A protein surface crowded with lysine and arginine poses a particular problem of recognition. Each of these side chains is a flexible hydrocarbon stem with a charged tip, well solvated until a partner arrives, and a binder must repay the cost of any water it displaces from them or from their polar and aromatic neighbors. The surface in this case belonged to the protein component of ribonuclease P from Eubacteriales, and the binder was a nanobody.

The target sequence was: MQKKYLIKKNSDYRKVYNKGISLSNRYTVIFVYKNNLNLKRLGFSVSKKIGKAVRRNFVRRRMKEICRLNKDWFLNGYDYIFIARKGIDEISYKALKNGMEKLAYRISKHITRET

The starting nanobody was: EVQLVESGGGLVQAGGSLRLSCAASGSPLSVFLNRWYRQAPGKQRELVASILSGGTTYYVDSVKGRFTISRDNAENTLYLQMNSLKPEDTAVYYCWDFDEYDGGDMYWGQGTQVTVSS

The predicted pose of the binder on its target:
Amino acid sequence: MQKKYLIKKNSDYRKVYNKGISLSNRYTVIFVYKNNLNLKRLGFSVSKKIGKAVRRNFVRRRMKEICRLNKDWFLNGYDYIFIARKGIDEISYKALKNGMEKLAYRISKHITRET
Amino acid sequence: EVQLVESGGGLVQAGGSLRLSCAASGSPLSVFLNRWYRQAPGKQRELVASILSGGTTYYVDSVKGRFTISRDNAENTLYLQMNSLKPEDTAVYYCWDFDEYDGGDMYWGQGTQVTVSS
């Protein structure tokens, strides 16, 4: 995924966590907040509770690839963070993709409903 | 693992004040992200205030300047000081605990009722 589509600074992550709208499903949490950059940006978090480093890297890369192939799910001008929940490393690519798609659609609808 | 219990709700006249408490048991509150939410009858649950690790706070516009979120890590308690209360603040108030580093789990309290009479 090109670097311009990634949240880089810890302070930007913290802004999204502090001020953002959140939704979750069984395997992921999503946060979203306005970024004032005319870009869509994505962040990914996989905690040590998910597993060892190899397993965490597998999950992170899979979520990144899903988002890279599906950028049209996301609105320009917003930062989105996906957080992995326990069990995410045990589901299929298709199940993860479908769950992430539903969350992205639902949270974007929340943003546009009250803007 | 974390159990959250809110207290301090009740009936108060408009212009009055209340302080809500949220005591954590079983495990400490996370130091990452805590929030207060509220839900009025027939409405969706809405964010009220957030406090992040390091103490940075956020308030929705409707409560800014009137409400103060704080956390006492030694007492393992989250607070919401509510001043200049209005009838539109009437809701069930919920505390919420989230730690990005705890497998993405979030914990909700059972809620405490706040009723502001005109």
């Amino acid at each position: 995924m090109q670097k311009k589509y990634l949240i880089k600074k810890n302070s930007d992550y913290r802004k999204v966590y502090n001020k953002g709208i959140s939704l979750s499903n069984r395997y992921t949490v999503i946060f979203v907040y306005k970024n004032n950059l005319n870009l869509k940006r994505l962040g990914f978090s996989v905690s040590k509770k998910i597993g060892k480093a190899v397993r965490r890297n597998f999950v992170r890369r899979r979520m990144k690839e899903i988002c890279r192939l599906n950028k049209d799910w996301f609105l320009n001008g917003y930062d989105y963070i996906f957080i992995a929940r326990k069990g995410i490393d045990e589901i299929s690519y298709k199940a993860l993709k479908n769950g992430m798609e539903k969350l992205a659609y639902r949270i974007s609808k929340h943003i546009t409903r009250e803007t | 693992e974390v159990q959250l219990v809110e207290s301090g709700g009740g009936l108060v006249q408009a212009g009055g004040s209340l302080r809500l408490s949220c005591a954590a048991s079983g495990s400490p509150l996370s130091v990452f992200l805590n929030r207060w939410y509220r839900q009025a009858p027939g409405k969706q649950r809405e964010l009220v205030a957030s406090i992040l690790s390091g103490g940075t706070t956020y308030y929705v516009d409707s409560v800014k300047g009137r409400f103060t979120i704080s956390r006492d890590n030694a007492e393992n308690t989250l607070y919401l000081q509510m001043n200049s209360l209005k009838p539109e603040d009437t809701a069930v108030y919920y505390c919420w605990d989230f730690d990005e580093y705890d497998g993405g789990d979030m914990y909700w309290g059972q809620g405490t009722q706040v009723t502001v009479s005109s």

Residues were numbered sequentially along each chain, without an antibody numbering scheme. All structures and outcomes were computed, so each verdict reflected a modelled interface and no laboratory measurement. Each candidate carried a single change and was compared with the baseline, the best design up to that point.

In the starting model, the nanobody's CDR1 and CDR2 lay against a target helix bearing R14, Y17, N18 and K19. CDR3 reached across strand residues that included the target's V29, F31 and I83, and on toward its S47, K49, R85 and K86.

The first candidate, L52F in CDR2, was predicted to impair binding severely. The leucine had packed against R14 and N18 on the target helix, whereas with phenylalanine the complex could not be placed with confidence. A rigid aromatic ring may have been a poor fit for a spot that suited a smaller, branched side chain.

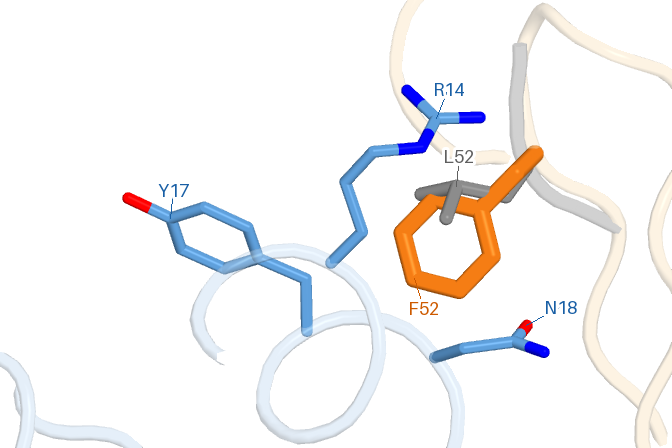
L52F is laid onto the baseline pose near target R14, Y17 and N18, with the old side chain in gray, the new one in orange and the target's residues in blue. In every panel, a dashed line is a polar contact in that particular model; the text counts only contacts that most of the models share.

R35N, in CDR1, was computed to be highly unfavorable. The arginine had donated hydrogen bonds to the backbone of the target's Y17 and G20, where the helix gave way to a loop, and the variant yielded no reliable model of the complex. Helix ends commonly expose carbonyl oxygens, and asparagine was probably too short to reach them.

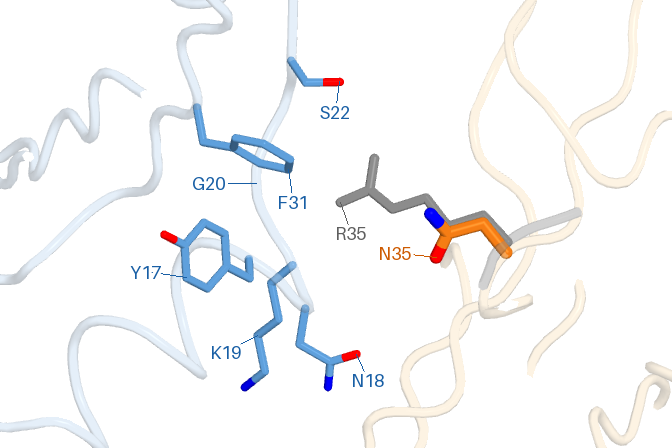
R35N is overlaid on the baseline pose beside target Y17, N18, K19 and G20.

G104A, in CDR3, was predicted to improve binding. The glycine backbone had made a hydrogen bond to the target's R85, and the alanine packed against that residue instead. A methyl group could plausibly rest on the arginine's stem while also restraining the loop. The change was carried into the baseline.

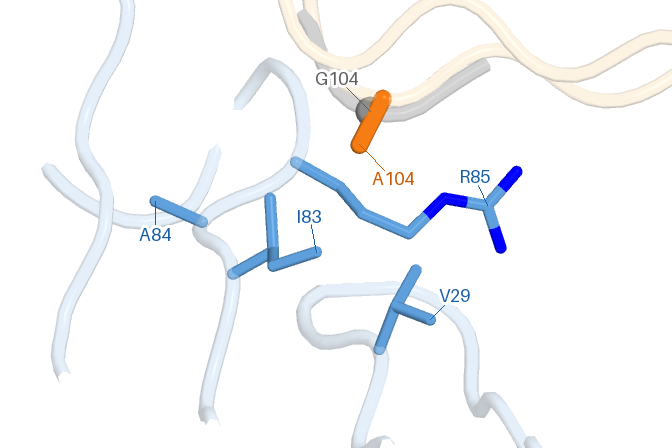
G104A is shown with target V29, I83, A84 and R85.

With F98R, also in CDR3, predicted affinity was far lower. The phenylalanine had covered the target's V29, F31 and I83, a nonpolar patch on the strands, and no dependable pose emerged for the arginine variant. Burying a charge there would be expected to cost hydration without offering a partner in return.

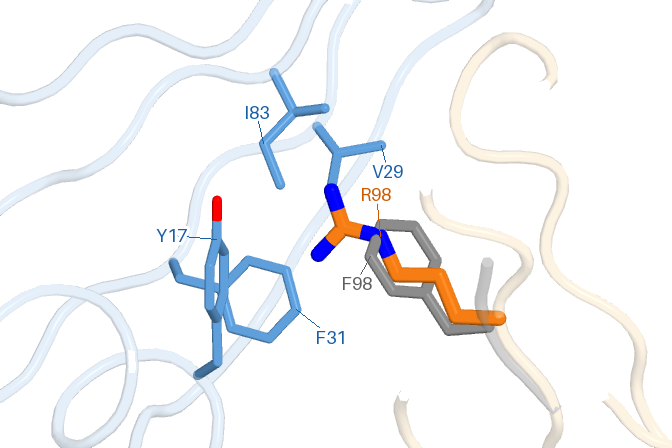
F98R is superimposed on the baseline pose among target Y17, V29, F31 and I83.

The CDR3 change D102S outperformed the baseline in silico. The aspartate had formed a salt bridge with the target's K49, while the serine only grazed K49 and S47. These contacts did not explain the gain, although an exposed ion pair often yields little once desolvation and lost side-chain freedom are paid for. The baseline now held both G104A and D102S.

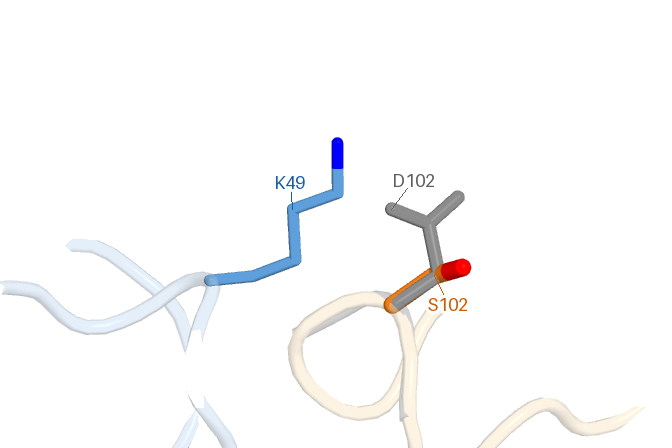
D102S is shown next to target K49.

A104S was predicted to be deleterious. Serine traded the alanine's packing on target R85 for a hydrogen bond to the backbone of target A84. Elsewhere in CDR3, E100 stopped packing on the target's S45, and G103 lost its backbone hydrogen bond to the target's S47. The hydroxyl seemed to have gained its bond at the expense of the loop's wider fit, and alanine was retained.

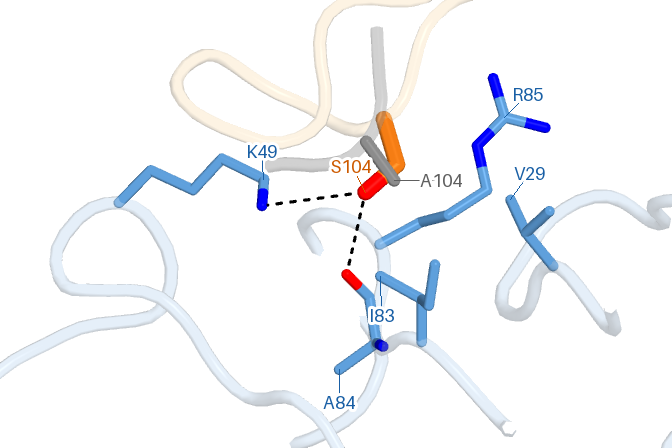
A104S is shown among target V29, K49, I83, A84 and R85.

Y58Q, in CDR2, underperformed by a wide margin in silico. The tyrosine had lain against the target's N18 and K19, and its replacement left the binding pose uncertain. A broad ring can shelter an amide and a lysine stem together, which a narrow, flexible polar side chain presumably could not do as well.

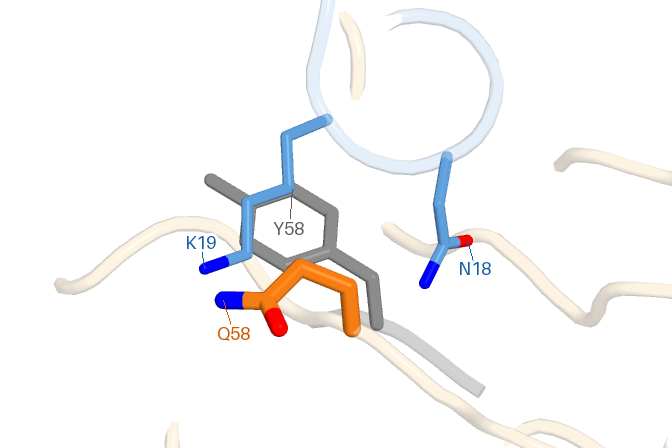
Y58Q is placed on the baseline pose beside target N18 and K19.

S53I, also in CDR2, was predicted to be neutral. The serine had hydrogen bonded to the target's R14 through both its backbone and its hydroxyl, and isoleucine kept the backbone bond. The hydroxyl therefore appeared dispensable, but with nothing gained, serine stayed in the baseline.

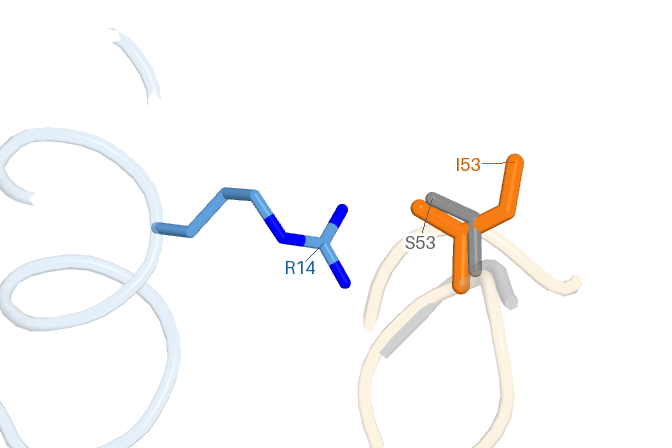
S53I is shown alongside target R14.

For F32Y, in CDR1, predicted affinity was lower. Both rings packed on the target's Y17, but the added hydroxyl found no hydrogen-bonding partner on the target, and the bond between the nanobody's framework Q44 and the target's R113 disappeared. A small shift of the whole binder was possible, though the local contacts left the cause unclear.

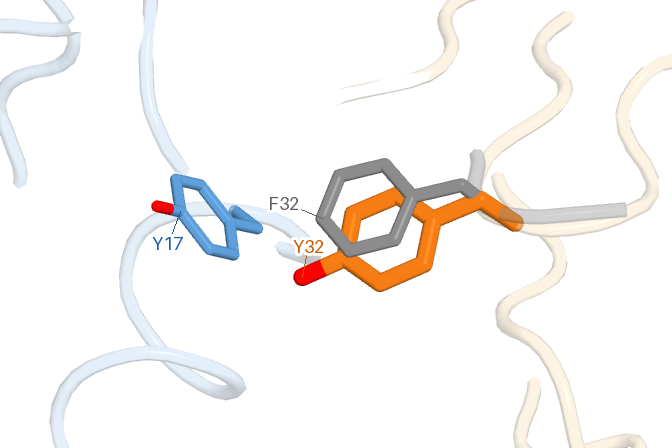
F32Y is shown with target Y17.

G103V, in CDR3, was computed to be unfavorable. Valine packed on the target's K49, I50 and K86, but the glycine's backbone hydrogen bond to target S47 was lost. So were the bond from binder Q44 to target R113 and the packing of binder E100 on target S45. A β-branched residue may have denied the loop a conformation open to glycine, outweighing the new contacts.

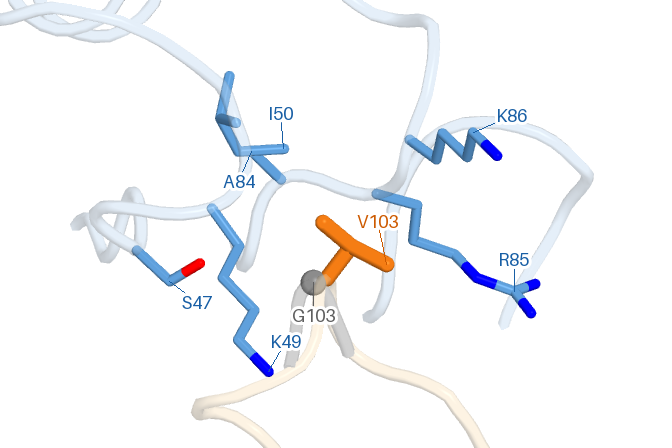
G103V is shown among target S47, K49, I50, R85 and K86.

I51V, in CDR2, left predicted binding essentially unchanged. The isoleucine had only brushed the target's N18, and valine made no consistent contact with the target. The nanobody's L33 also ceased to pack on target Y17, at no evident cost. Position 51 seemed peripheral to recognition, and the change was not adopted.

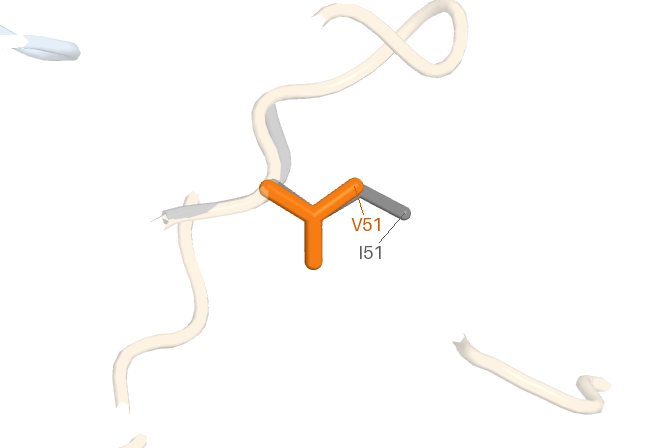
I51V is shown with no target residue close enough to be drawn.

F32A was predicted to be strongly deleterious. Truncation removed the CDR1 ring that had rested on the target's Y17, and the variant could not be confidently positioned. Taken with the milder loss for tyrosine, this suggested that the position needed a large hydrophobic face, preferably without a polar tip.

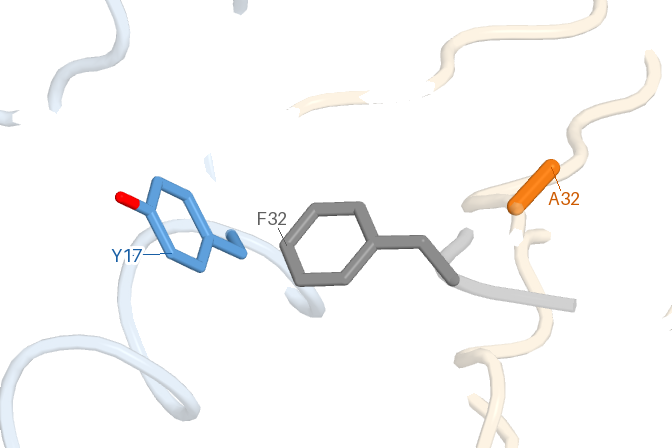
F32A is shown opposite target Y17.

Y58E was predicted to impair binding greatly. The glutamate still packed on the target's N18 and K19, as tyrosine had, and it added a salt bridge to K19. Charge complementarity evidently did not make up for the ring. With glutamine also faring badly, the likeliest inference was that this CDR2 position depended on the breadth of its aromatic surface.

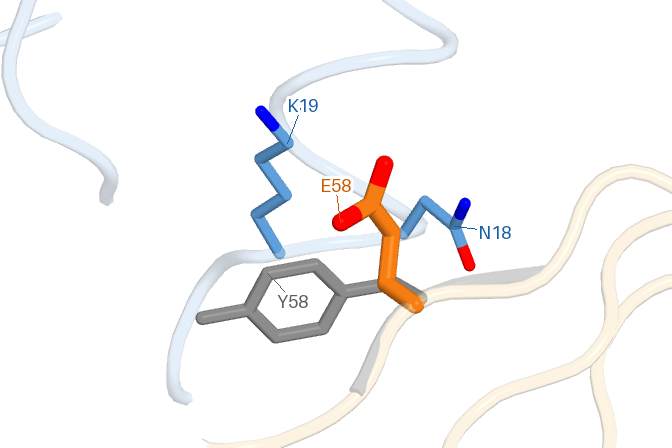
Y58E is shown with target N18 and K19.

L52F, tried again on the baseline containing G104A and D102S, was once more computed to be very unfavorable. In place of leucine's packing on the target's R14 and N18, there was again no trustworthy pose. The CDR3 changes had not relieved the apparent mismatch in CDR2.

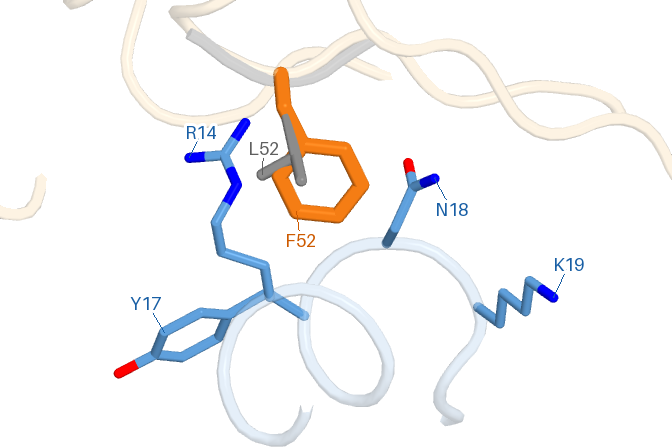
L52F is laid onto the updated baseline pose near target R14, Y17, N18 and K19.

L52S underperformed in silico, though less severely than the phenylalanine. Serine gave up the packing on target R14 and made only glancing contact with N18. The neighboring binder residue S53 lost its hydrogen bonds to R14, and binder Q44 lost its bond to target R113. Since larger and smaller replacements both fared worse, leucine appeared to supply the size and shape that seated CDR2 on the helix.

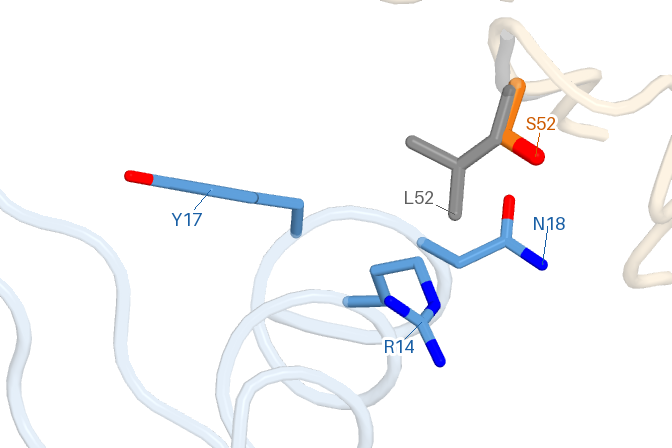
L52S is shown beside target R14, Y17 and N18.

E100K, in CDR3, was predicted to be beneficial. In the baseline, glutamate had hydrogen bonded to the target's S45 and packed on S45 and I83. Lysine packed on the target's Y17 and I83, while binder S50 lost its packing on target N18. Although the target was rich in positive charge, the glutamate had formed no salt bridge, and lysine's longer hydrocarbon stem may have better suited these aromatic and aliphatic neighbors. The change was kept.

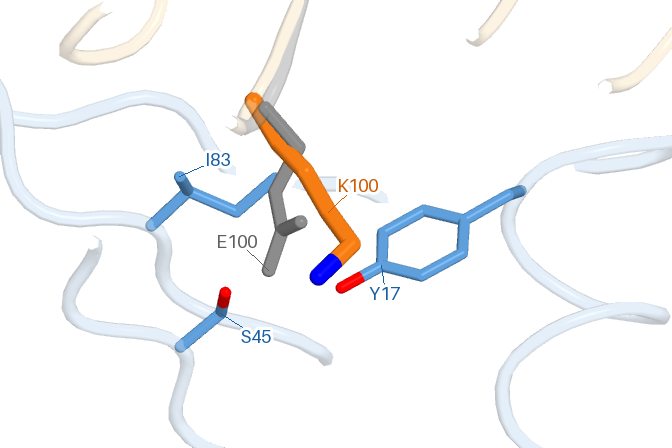
E100K is shown with target Y17, S45 and I83.

The best design overall combined G104A, D102S and E100K, all in CDR3. It had a confidently modelled interface and was predicted to bind far better than the starting nanobody.

Its sequence was: EVQLVESGGGLVQAGGSLRLSCAASGSPLSVFLNRWYRQAPGKQRELVASILSGGTTYYVDSVKGRFTISRDNAENTLYLQMNSLKPEDTAVYYCWDFDKYSGADMYWGQGTQVTVSS

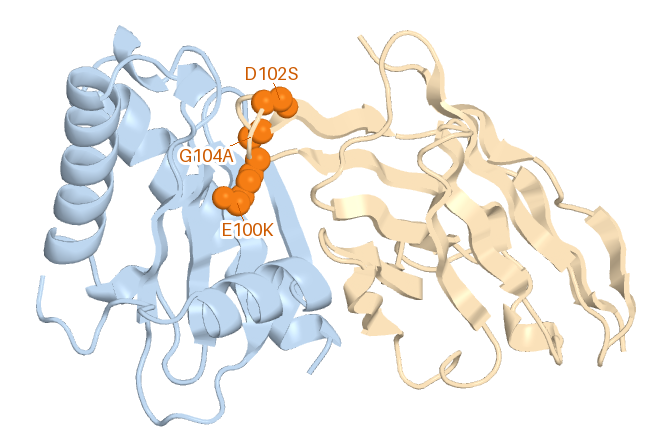
The final complex is shown with the target in pale blue, the nanobody in pale orange and the side chains that differ from the start as orange spheres.

Along the target helix, the predictions favored a binder with closely fitted side chains: phenylalanine at 32 against Y17, leucine at 52 against R14 and N18, tyrosine at 58 over N18 and K19, and a long arginine at 35 reaching the backbone of Y17 and G20. On the strands, they favored the nonpolar ring of binder F98 over the target's V29, F31 and I83. Binder positions 51 and 53 tolerated the substitutions tried.

Further along CDR3, the predictions favored lysine at 100 against the target's Y17 and I83, serine at 102, glycine at 103 for its backbone bond to target S47, and alanine at 104 against target R85. They argued against removing the aromatic rings, resizing residue 52, shortening residue 35, burying charge at 98, or adding bulk at 103 or a hydroxyl at 32 or 104. The final model did pair binder D105 with target K86, but acidic residues at 58, 100 and 102 each fared worse than an alternative. Even on this basic surface, the predictions favored shape and packing over simply matching charges.